# Designing an antibody against proteasome assembly chaperone 3

The target is proteasome assembly chaperone 3, a small protein that helps build the proteasome core. The site spans its N-terminal segment, neighbouring strands and C-terminal helix.

Target sequence: MMEVQSTYPITKKGAVLLDGKHVDVALTTFEDRFLLVITQYQKFGTLVHVTRDNLPLDKREEIYSTRVLLGNDEPVTHVFARNIAKHVLKTHSKPLLLSIALEDYTPQVMKGIEKVIQDYLI

Starting antibody Fv: VH: QVQLVQSGSEVKKPGASVKVSCKASGYTFTDYPISWVRQAPGQGLEWMGWINPNNGNTKYGNNLQGRVTVTTDTSTATAYMEVRSLTSDDTAVYYCARWLGPIIFHEDVVWGQGTLVTVSS VL: DVVMTQSPLSLPVTLGQPASISCRSSQSLSYSGVGSFLNWFQQRPGQSPRRLIYKESERDSGVPDRFSGSGSGTTFTLKISRVEAEDVGIYYCMQTLQEPLTFGQGTKVEIK

Structure prediction before any mutation:
Amino acid sequence: MMEVQSTYPITKKGAVLLDGKHVDVALTTFEDRFLLVITQYQKFGTLVHVTRDNLPLDKREEIYSTRVLLGNDEPVTHVFARNIAKHVLKTHSKPLLLSIALEDYTPQVMKGIEKVIQDYLI
Amino acid sequence: QVQLVQSGSEVKKPGASVKVSCKASGYTFTDYPISWVRQAPGQGLEWMGWINPNNGNTKYGNNLQGRVTVTTDTSTATAYMEVRSLTSDDTAVYYCARWLGPIIFHEDVVWGQGTLVTVSS
Amino acid sequence: DVVMTQSPLSLPVTLGQPASISCRSSQSLSYSGVGSFLNWFQQRPGQSPRRLIYKESERDSGVPDRFSGSGSGTTFTLKISRVEAEDVGIYYCMQTLQEPLTFGQGTKVEIK
């Protein structure tokens, strides 16, 4: 028997006001993955699975594979998911499950959410 | 249990510097920002700033930027706050707190016991 | 900076009676119409501050239910339904909308 001193799951929640609209952000860390929910009006939206590819023996940069599991598969969704993964998966090899429900993917909204994640959730 | 234990009280002369330590235990140090708050005798609370030990990001209060530096040593799970060019107005109890930051709704706000810094000539 | 203004600054109370502390912000702290970026702290004599209320009305773990928070937009209230001797201390509101985090001036609660 092994008593793991596990504190998982761990959830950090926040909200940000962007262009007069509230966006809820919740990062739950499990033993084997991250779950990140980014939502306006308490909707779940598009579900994206993100993995960090194994580094090869040569000098390849980190690559993040993104796959939409549910919802609209739009190019901006993949770009946003990769940008988030660069922060969340920087020092971890766990996959990221990302739920995004935003009215608009403006650069200001995306950067604002990334800053909240980077400064307060990671 | 999560604890923040601060260094002992200090007496300083004007113009000197003070560095207060805040040792964390009972959790993964790099998972949570550390904030600093001070309280002059008979006065209210003043937020000084914070540091995220995971990436080194910092923010400071408007009136303290330039004289205050916050740092961490992740190998010892310790946060530090230094105030330079002390004046008598800097006499206060200095607190560290885990997760006292904007926009975050976490039930685990934990405070250090406070460190009295007295600045007198 | 968001300015937080408390009233009263001194609140003498009678044991067993209700008490009420007001806090006003210089800008809206609303969060989705359900809560606000507003915390309440209690500081008993000689102790570190203790969070009582977060998100305007949510009691922190271990906080007695005689403490309640309410408000909207820019105006917030902390209520103690029946004051006990252990409630003596200074109470602060604090906004968490943006940095720098700012506190009200404090309300000193004392027994008459």

Residues are numbered sequentially along each chain, rather than by an antibody scheme. All structures and outcomes here are model predictions, unverified by experiment. Each variant is compared with the parent sequence, the best design up to that point.

## CDR-H1 and CDR-L1

How does predicted affinity change with heavy-chain Y32L? It falls. The model cannot reliably place either the starting antibody or this variant on the target, so no contact explains the cost of trading this CDR-H1 ring for leucine.

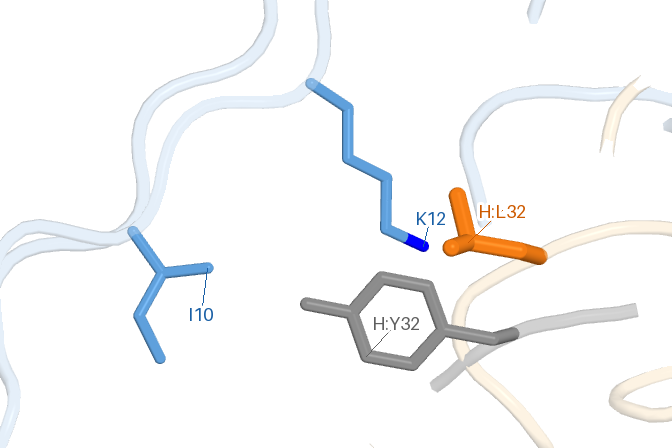
Heavy-chain Y32L near target I10 and K12, with the old side chain gray, the new one orange and target residues blue. Throughout, dashed lines are the polar contacts of just the one model drawn; the text goes by what most predictions agree on, which may be fewer bonds.

Would light-chain V34T be predicted to bind more weakly than the parent sequence, or more strongly? More strongly, most likely. The complex now has a defined pose, yet this CDR-L1 threonine makes no lasting contact with the target. Replacing a methyl with a hydroxyl may act indirectly, through loop shape. V34T is carried forward.

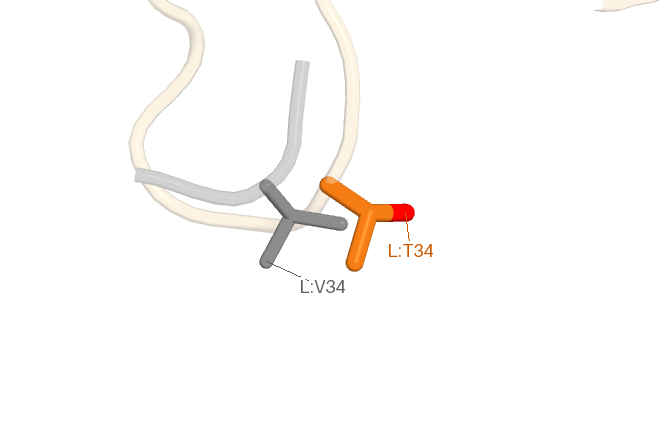
Light-chain V34T, with no target residue close enough to draw.

## The C-terminal helix and the strand face

Say we introduce heavy-chain D31S + N57Y: gain, loss or no real change in predicted binding? A large loss. In the parent, the D31 backbone hydrogen-bonds to target K12, and N57 in CDR-H2 to target D119. The variant has no reliable pose. Serine could keep a backbone bond, so bulky tyrosine is the likelier culprit, though neither mutation is tested alone.

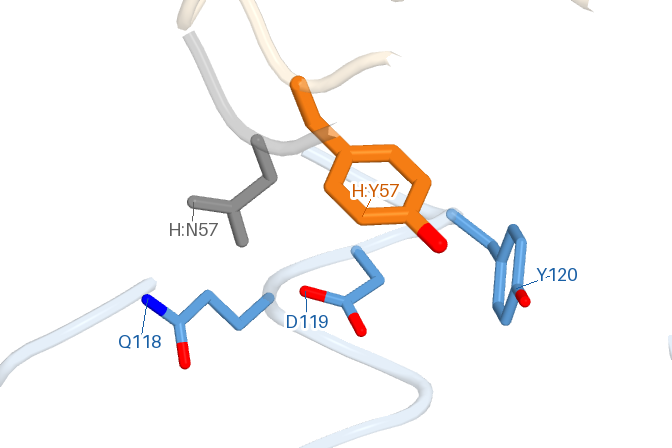
Heavy-chain N57Y beside target Q118, D119 and Y120.

Is heavy-chain N55G + light-chain F37W predicted to bind less well than the parent sequence? Yes, far less well, and the pose becomes uncertain. N55 normally hydrogen-bonds to the backbone of target Q118, while F37 rests against target A15 and H22. Glycine has no side chain to offer, and tryptophan may be too large; either could be responsible.

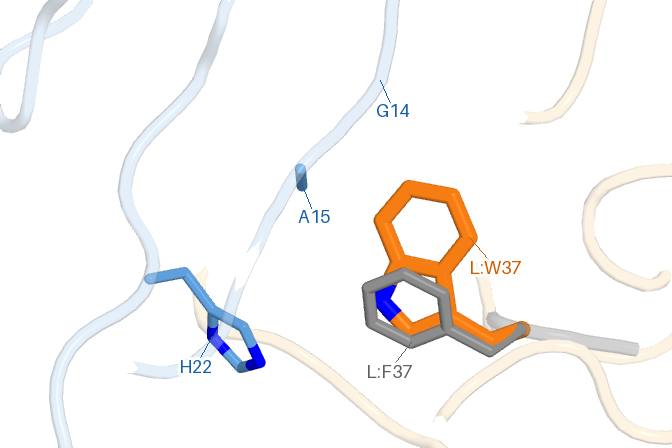
Light-chain F37W with target G14, A15 and H22, the variant overlaid on the parent's pose.

Does heavy-chain I103F + light-chain Y31T enhance predicted affinity? No, it is comparable. In CDR-H3, phenylalanine trades isoleucine's contact with target A15 for target V16, V116 and Y120. In CDR-L1, tyrosine lies against target A15 and D24 and hydrogen-bonds to D24, whereas threonine only grazes target H22. A hydrophobic gain may offset that loss. The parent stays.

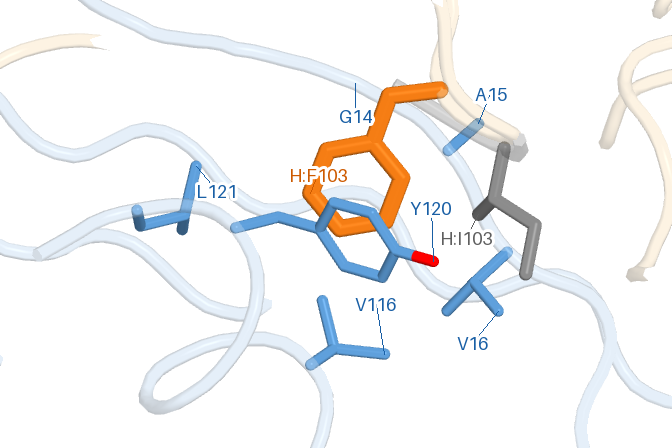
Heavy-chain I103F among target G14, A15, V16, V116, Y120 and L121.

## The start of CDR-H1

What happens to predicted affinity with heavy-chain Y27R + F29N? It falls, and the model no longer settles on a pose. Neither aromatic residue steadily touches the target in the parent. Such residues often support CDR-H1 from within, so polar replacements may loosen the loop.

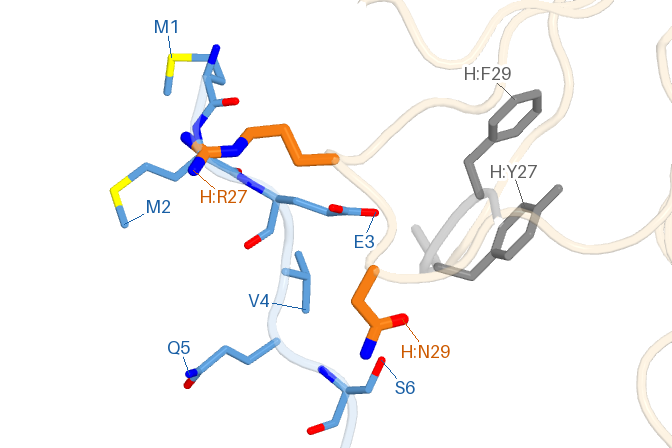
Heavy-chain Y27R + F29N near target residues M1 through S6, the variant overlaid on the parent's pose.

Would heavy-chain Y27V be expected to bind more weakly or more strongly? More weakly, most likely, again with an uncertain pose. There is no target contact to lose here. Since even a hydrophobic replacement fares worse, the ring itself may support the loop.

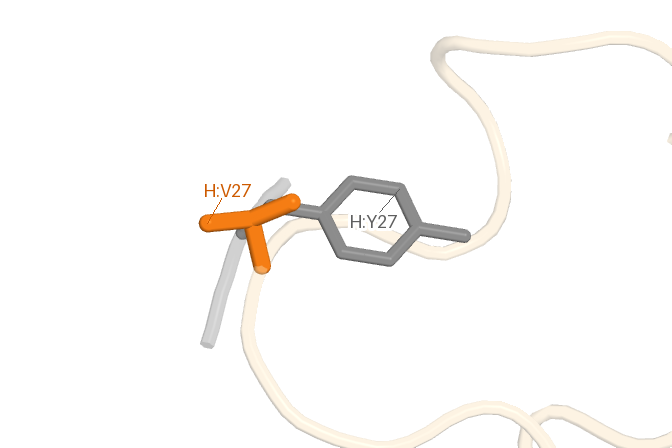
Heavy-chain Y27V, with no target residue within drawing range.

## Aromatic side chains across the interface

Say we make light-chain F37L: does predicted binding gain, lose or hold? It loses heavily, and no dependable pose remains. This mutation stands alone, so position 37 clearly matters. Branched leucine probably cannot reproduce the flat surface that phenylalanine presents to target A15 and H22.

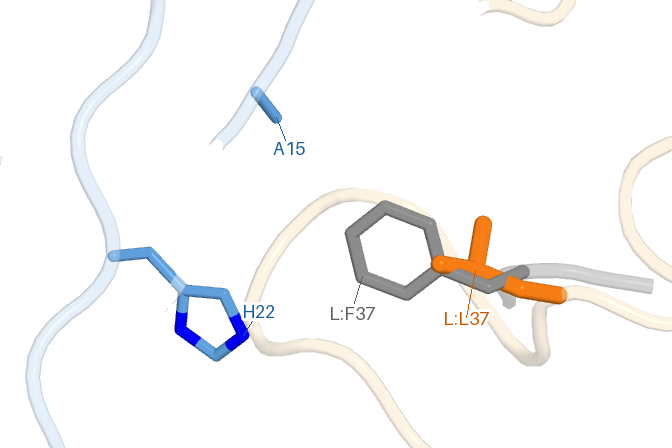
Light-chain F37L beside target A15 and H22.

Is heavy-chain W99Y + light-chain F37Y expected to bind less well than the parent sequence? No, about as well. Light-chain Y37 keeps the contacts with target A15 and H22 and adds a hydrogen bond to H22. In CDR-H3, W99 only brushes target Y120, while its replacement leans on target K12, as heavy-chain Y32 now does too. These additions bring no net benefit, so the parent stays, but the result suggests that a six-membered ring suits light-chain position 37.

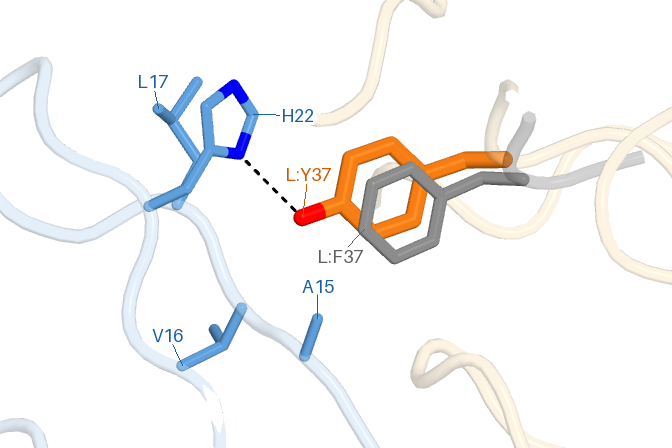
Light-chain F37Y with target A15, V16, L17 and H22.

Does heavy-chain W50Y + E107Q show enhanced affinity in the model? No, it is comparable. Both rings at CDR-H2 position 50 lie against target D119 and Y120, with the hydrogen bond shifting from Y120 to D119. In CDR-H3, glutamine gives up only a faint contact with target T11. The swaps look roughly equivalent, and neither is kept.

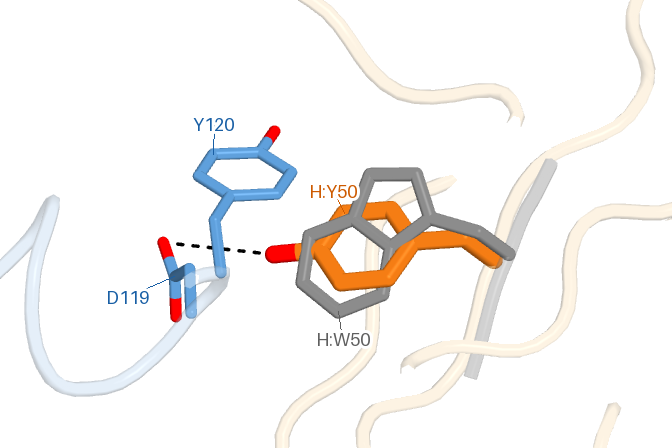
Heavy-chain W50Y against target D119 and Y120.

## Heavy-chain loops at the target's termini

How does predicted affinity respond to heavy-chain N54D? It drops sharply, and the pose is no longer reliable. N54 in CDR-H2 sits against target I122, the last residue of the chain. Aspartate is nearly the same size, so its charge may be at fault, perhaps repelled by the terminal carboxylate.

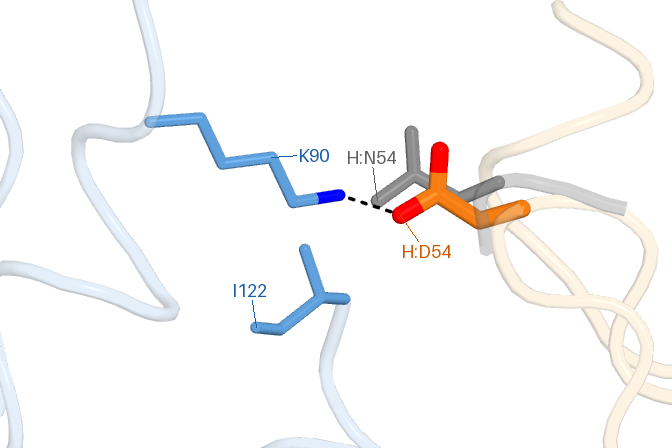
Heavy-chain N54D near target K90 and I122.

Would heavy-chain N54I + light-chain Y31A be predicted to bind more weakly or more strongly? Much more weakly, most likely, with no settled pose. Isoleucine puts a branched, nonpolar group where asparagine meets target I122. Alanine removes the ring that touches target A15 and hydrogen-bonds to target D24. The blame cannot be divided, especially as a variant lacking that ring held level earlier.

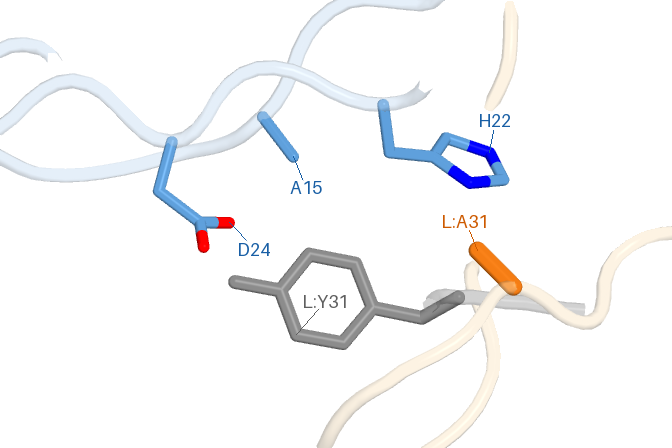
Light-chain Y31A with target A15, H22 and D24, the variant overlaid on the parent's pose.

Say we introduce heavy-chain D31I + P33N: gain, loss or no real change in predicted binding? A large gain. I31 keeps the backbone hydrogen bond to target K12 and adds a hydrophobic contact with target I10. Where proline only skims target D119 and Y120, N33 hydrogen-bonds to the D119 backbone, something proline has no donor for. Nearby, heavy-chain T28 gains a backbone hydrogen bond to target S6, and heavy-chain Y32 settles against K12. The pair appears to anchor CDR-H1 to both ends of the target chain, and both mutations are carried forward.

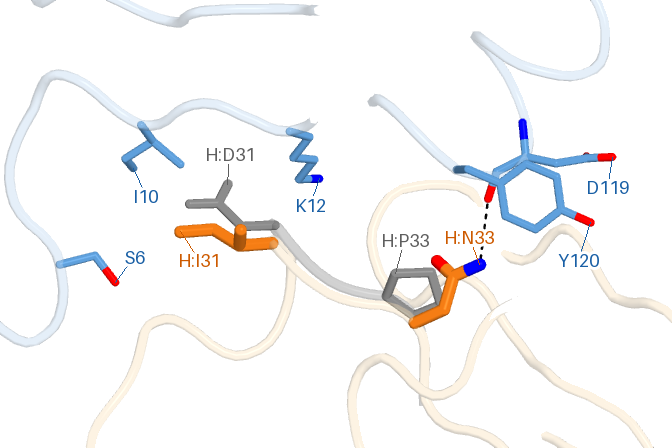
Heavy-chain D31I + P33N with target S6, I10, K12, D119 and Y120.

Is heavy-chain Y32F + N52V predicted to bind less well than this new parent sequence? Yes, far less well, and the pose becomes doubtful. In the parent, Y32 rests on target K12, and N52 hydrogen-bonds to the backbone of target Q118, D119 and I122. Valine's side chain cannot make those bonds, which seems the likelier cause, although the lost tyrosine hydroxyl may also count.

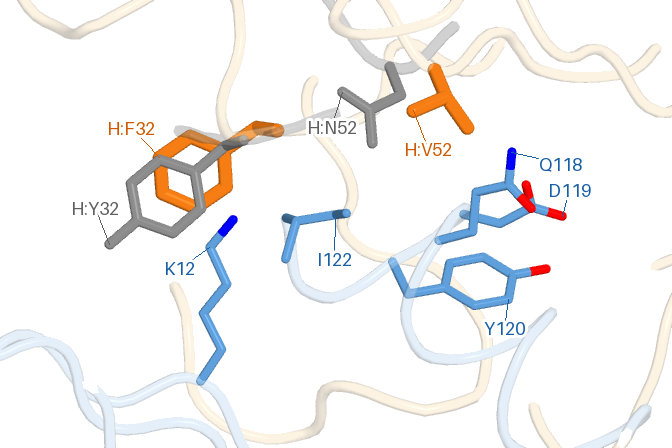
Heavy-chain Y32F + N52V with target K12, Q118, D119, Y120 and I122.

## CDR-H3 and CDR-L1 on the strands

Does heavy-chain H106N + light-chain S32R enhance predicted affinity? Yes, it does. H106 has no lasting target contact, whereas asparagine hydrogen-bonds to the backbone of target T11 and K13 and lies against K13. Arginine keeps serine's contact with target H22, adds a salt bridge to target D24 and hydrogen-bonds to the backbone of target Q40.

Heavy-chain I104 also gains contact with target K13, and heavy-chain F105 with target G14 and A15, while light-chain L97 leaves target L17. Either mutation may contribute, and both are kept.

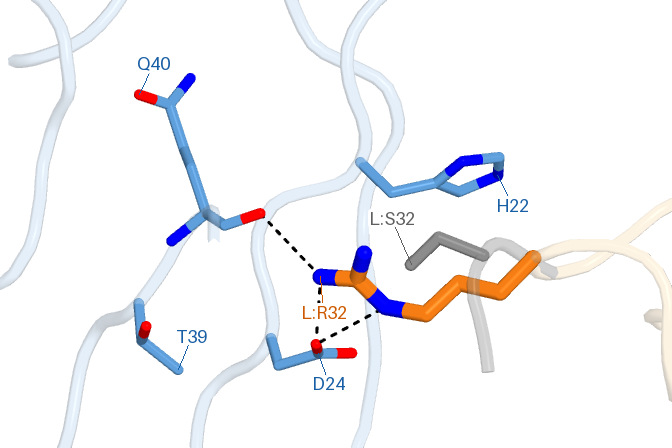
Light-chain S32R with target H22, D24, T39 and Q40.

## The whole interface

The best design combines heavy-chain D31I + P33N + H106N with light-chain S32R + V34T. It has a confidently modelled interface and is predicted to bind far better than the starting antibody.

Final sequence: VH: QVQLVQSGSEVKKPGASVKVSCKASGYTFTIYNISWVRQAPGQGLEWMGWINPNNGNTKYGNNLQGRVTVTTDTSTATAYMEVRSLTSDDTAVYYCARWLGPIIFNEDVVWGQGTLVTVSS VL: DVVMTQSPLSLPVTLGQPASISCRSSQSLSYRGTGSFLNWFQQRPGQSPRRLIYKESERDSGVPDRFSGSGSGTTFTLKISRVEAEDVGIYYCMQTLQEPLTFGQGTKVEIK

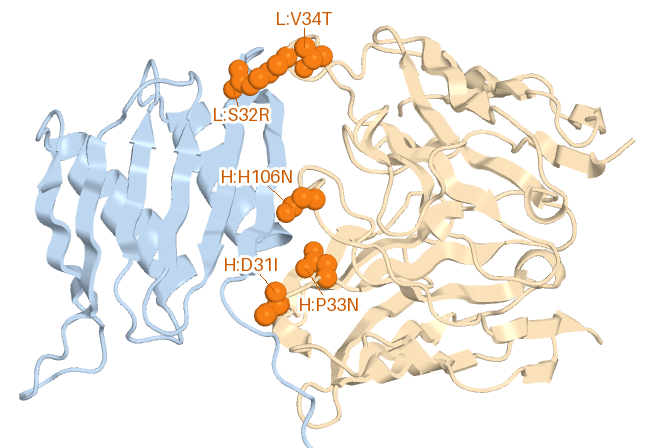
The final complex, with the target pale blue, the antibody pale orange and side chains that differ from the start as orange spheres.

At the target's C-terminal end, the predictions favor small, neutral hydrogen-bonding side chains. Heavy-chain N33, N52 and N55 engage the backbone there, N57 bonds to target D119, and N54 meets target I122. An aromatic ring at heavy-chain position 50 covers target D119 and Y120.

Along target I10 to V16, they favor hydrophobic contact combined with backbone hydrogen bonds. Heavy-chain I31 and Y32 meet target I10 and K12, heavy-chain I103 and F105 pair backbone to backbone with target A15 and K13, and heavy-chain N106 adds an amide. Around target A15, H22 and D24, they favor phenylalanine or tyrosine at light-chain position 37, with light-chain Y31 and R32 supplying a hydrogen bond and a positive charge for D24.

The predictions argue against a negative charge at heavy-chain position 54, leucine at light-chain position 37 or heavy-chain position 32, and, more tentatively, replacing the other CDR-H2 asparagines. They also favor keeping heavy-chain Y27 and light-chain T34, which matter despite having no steady contact with the target.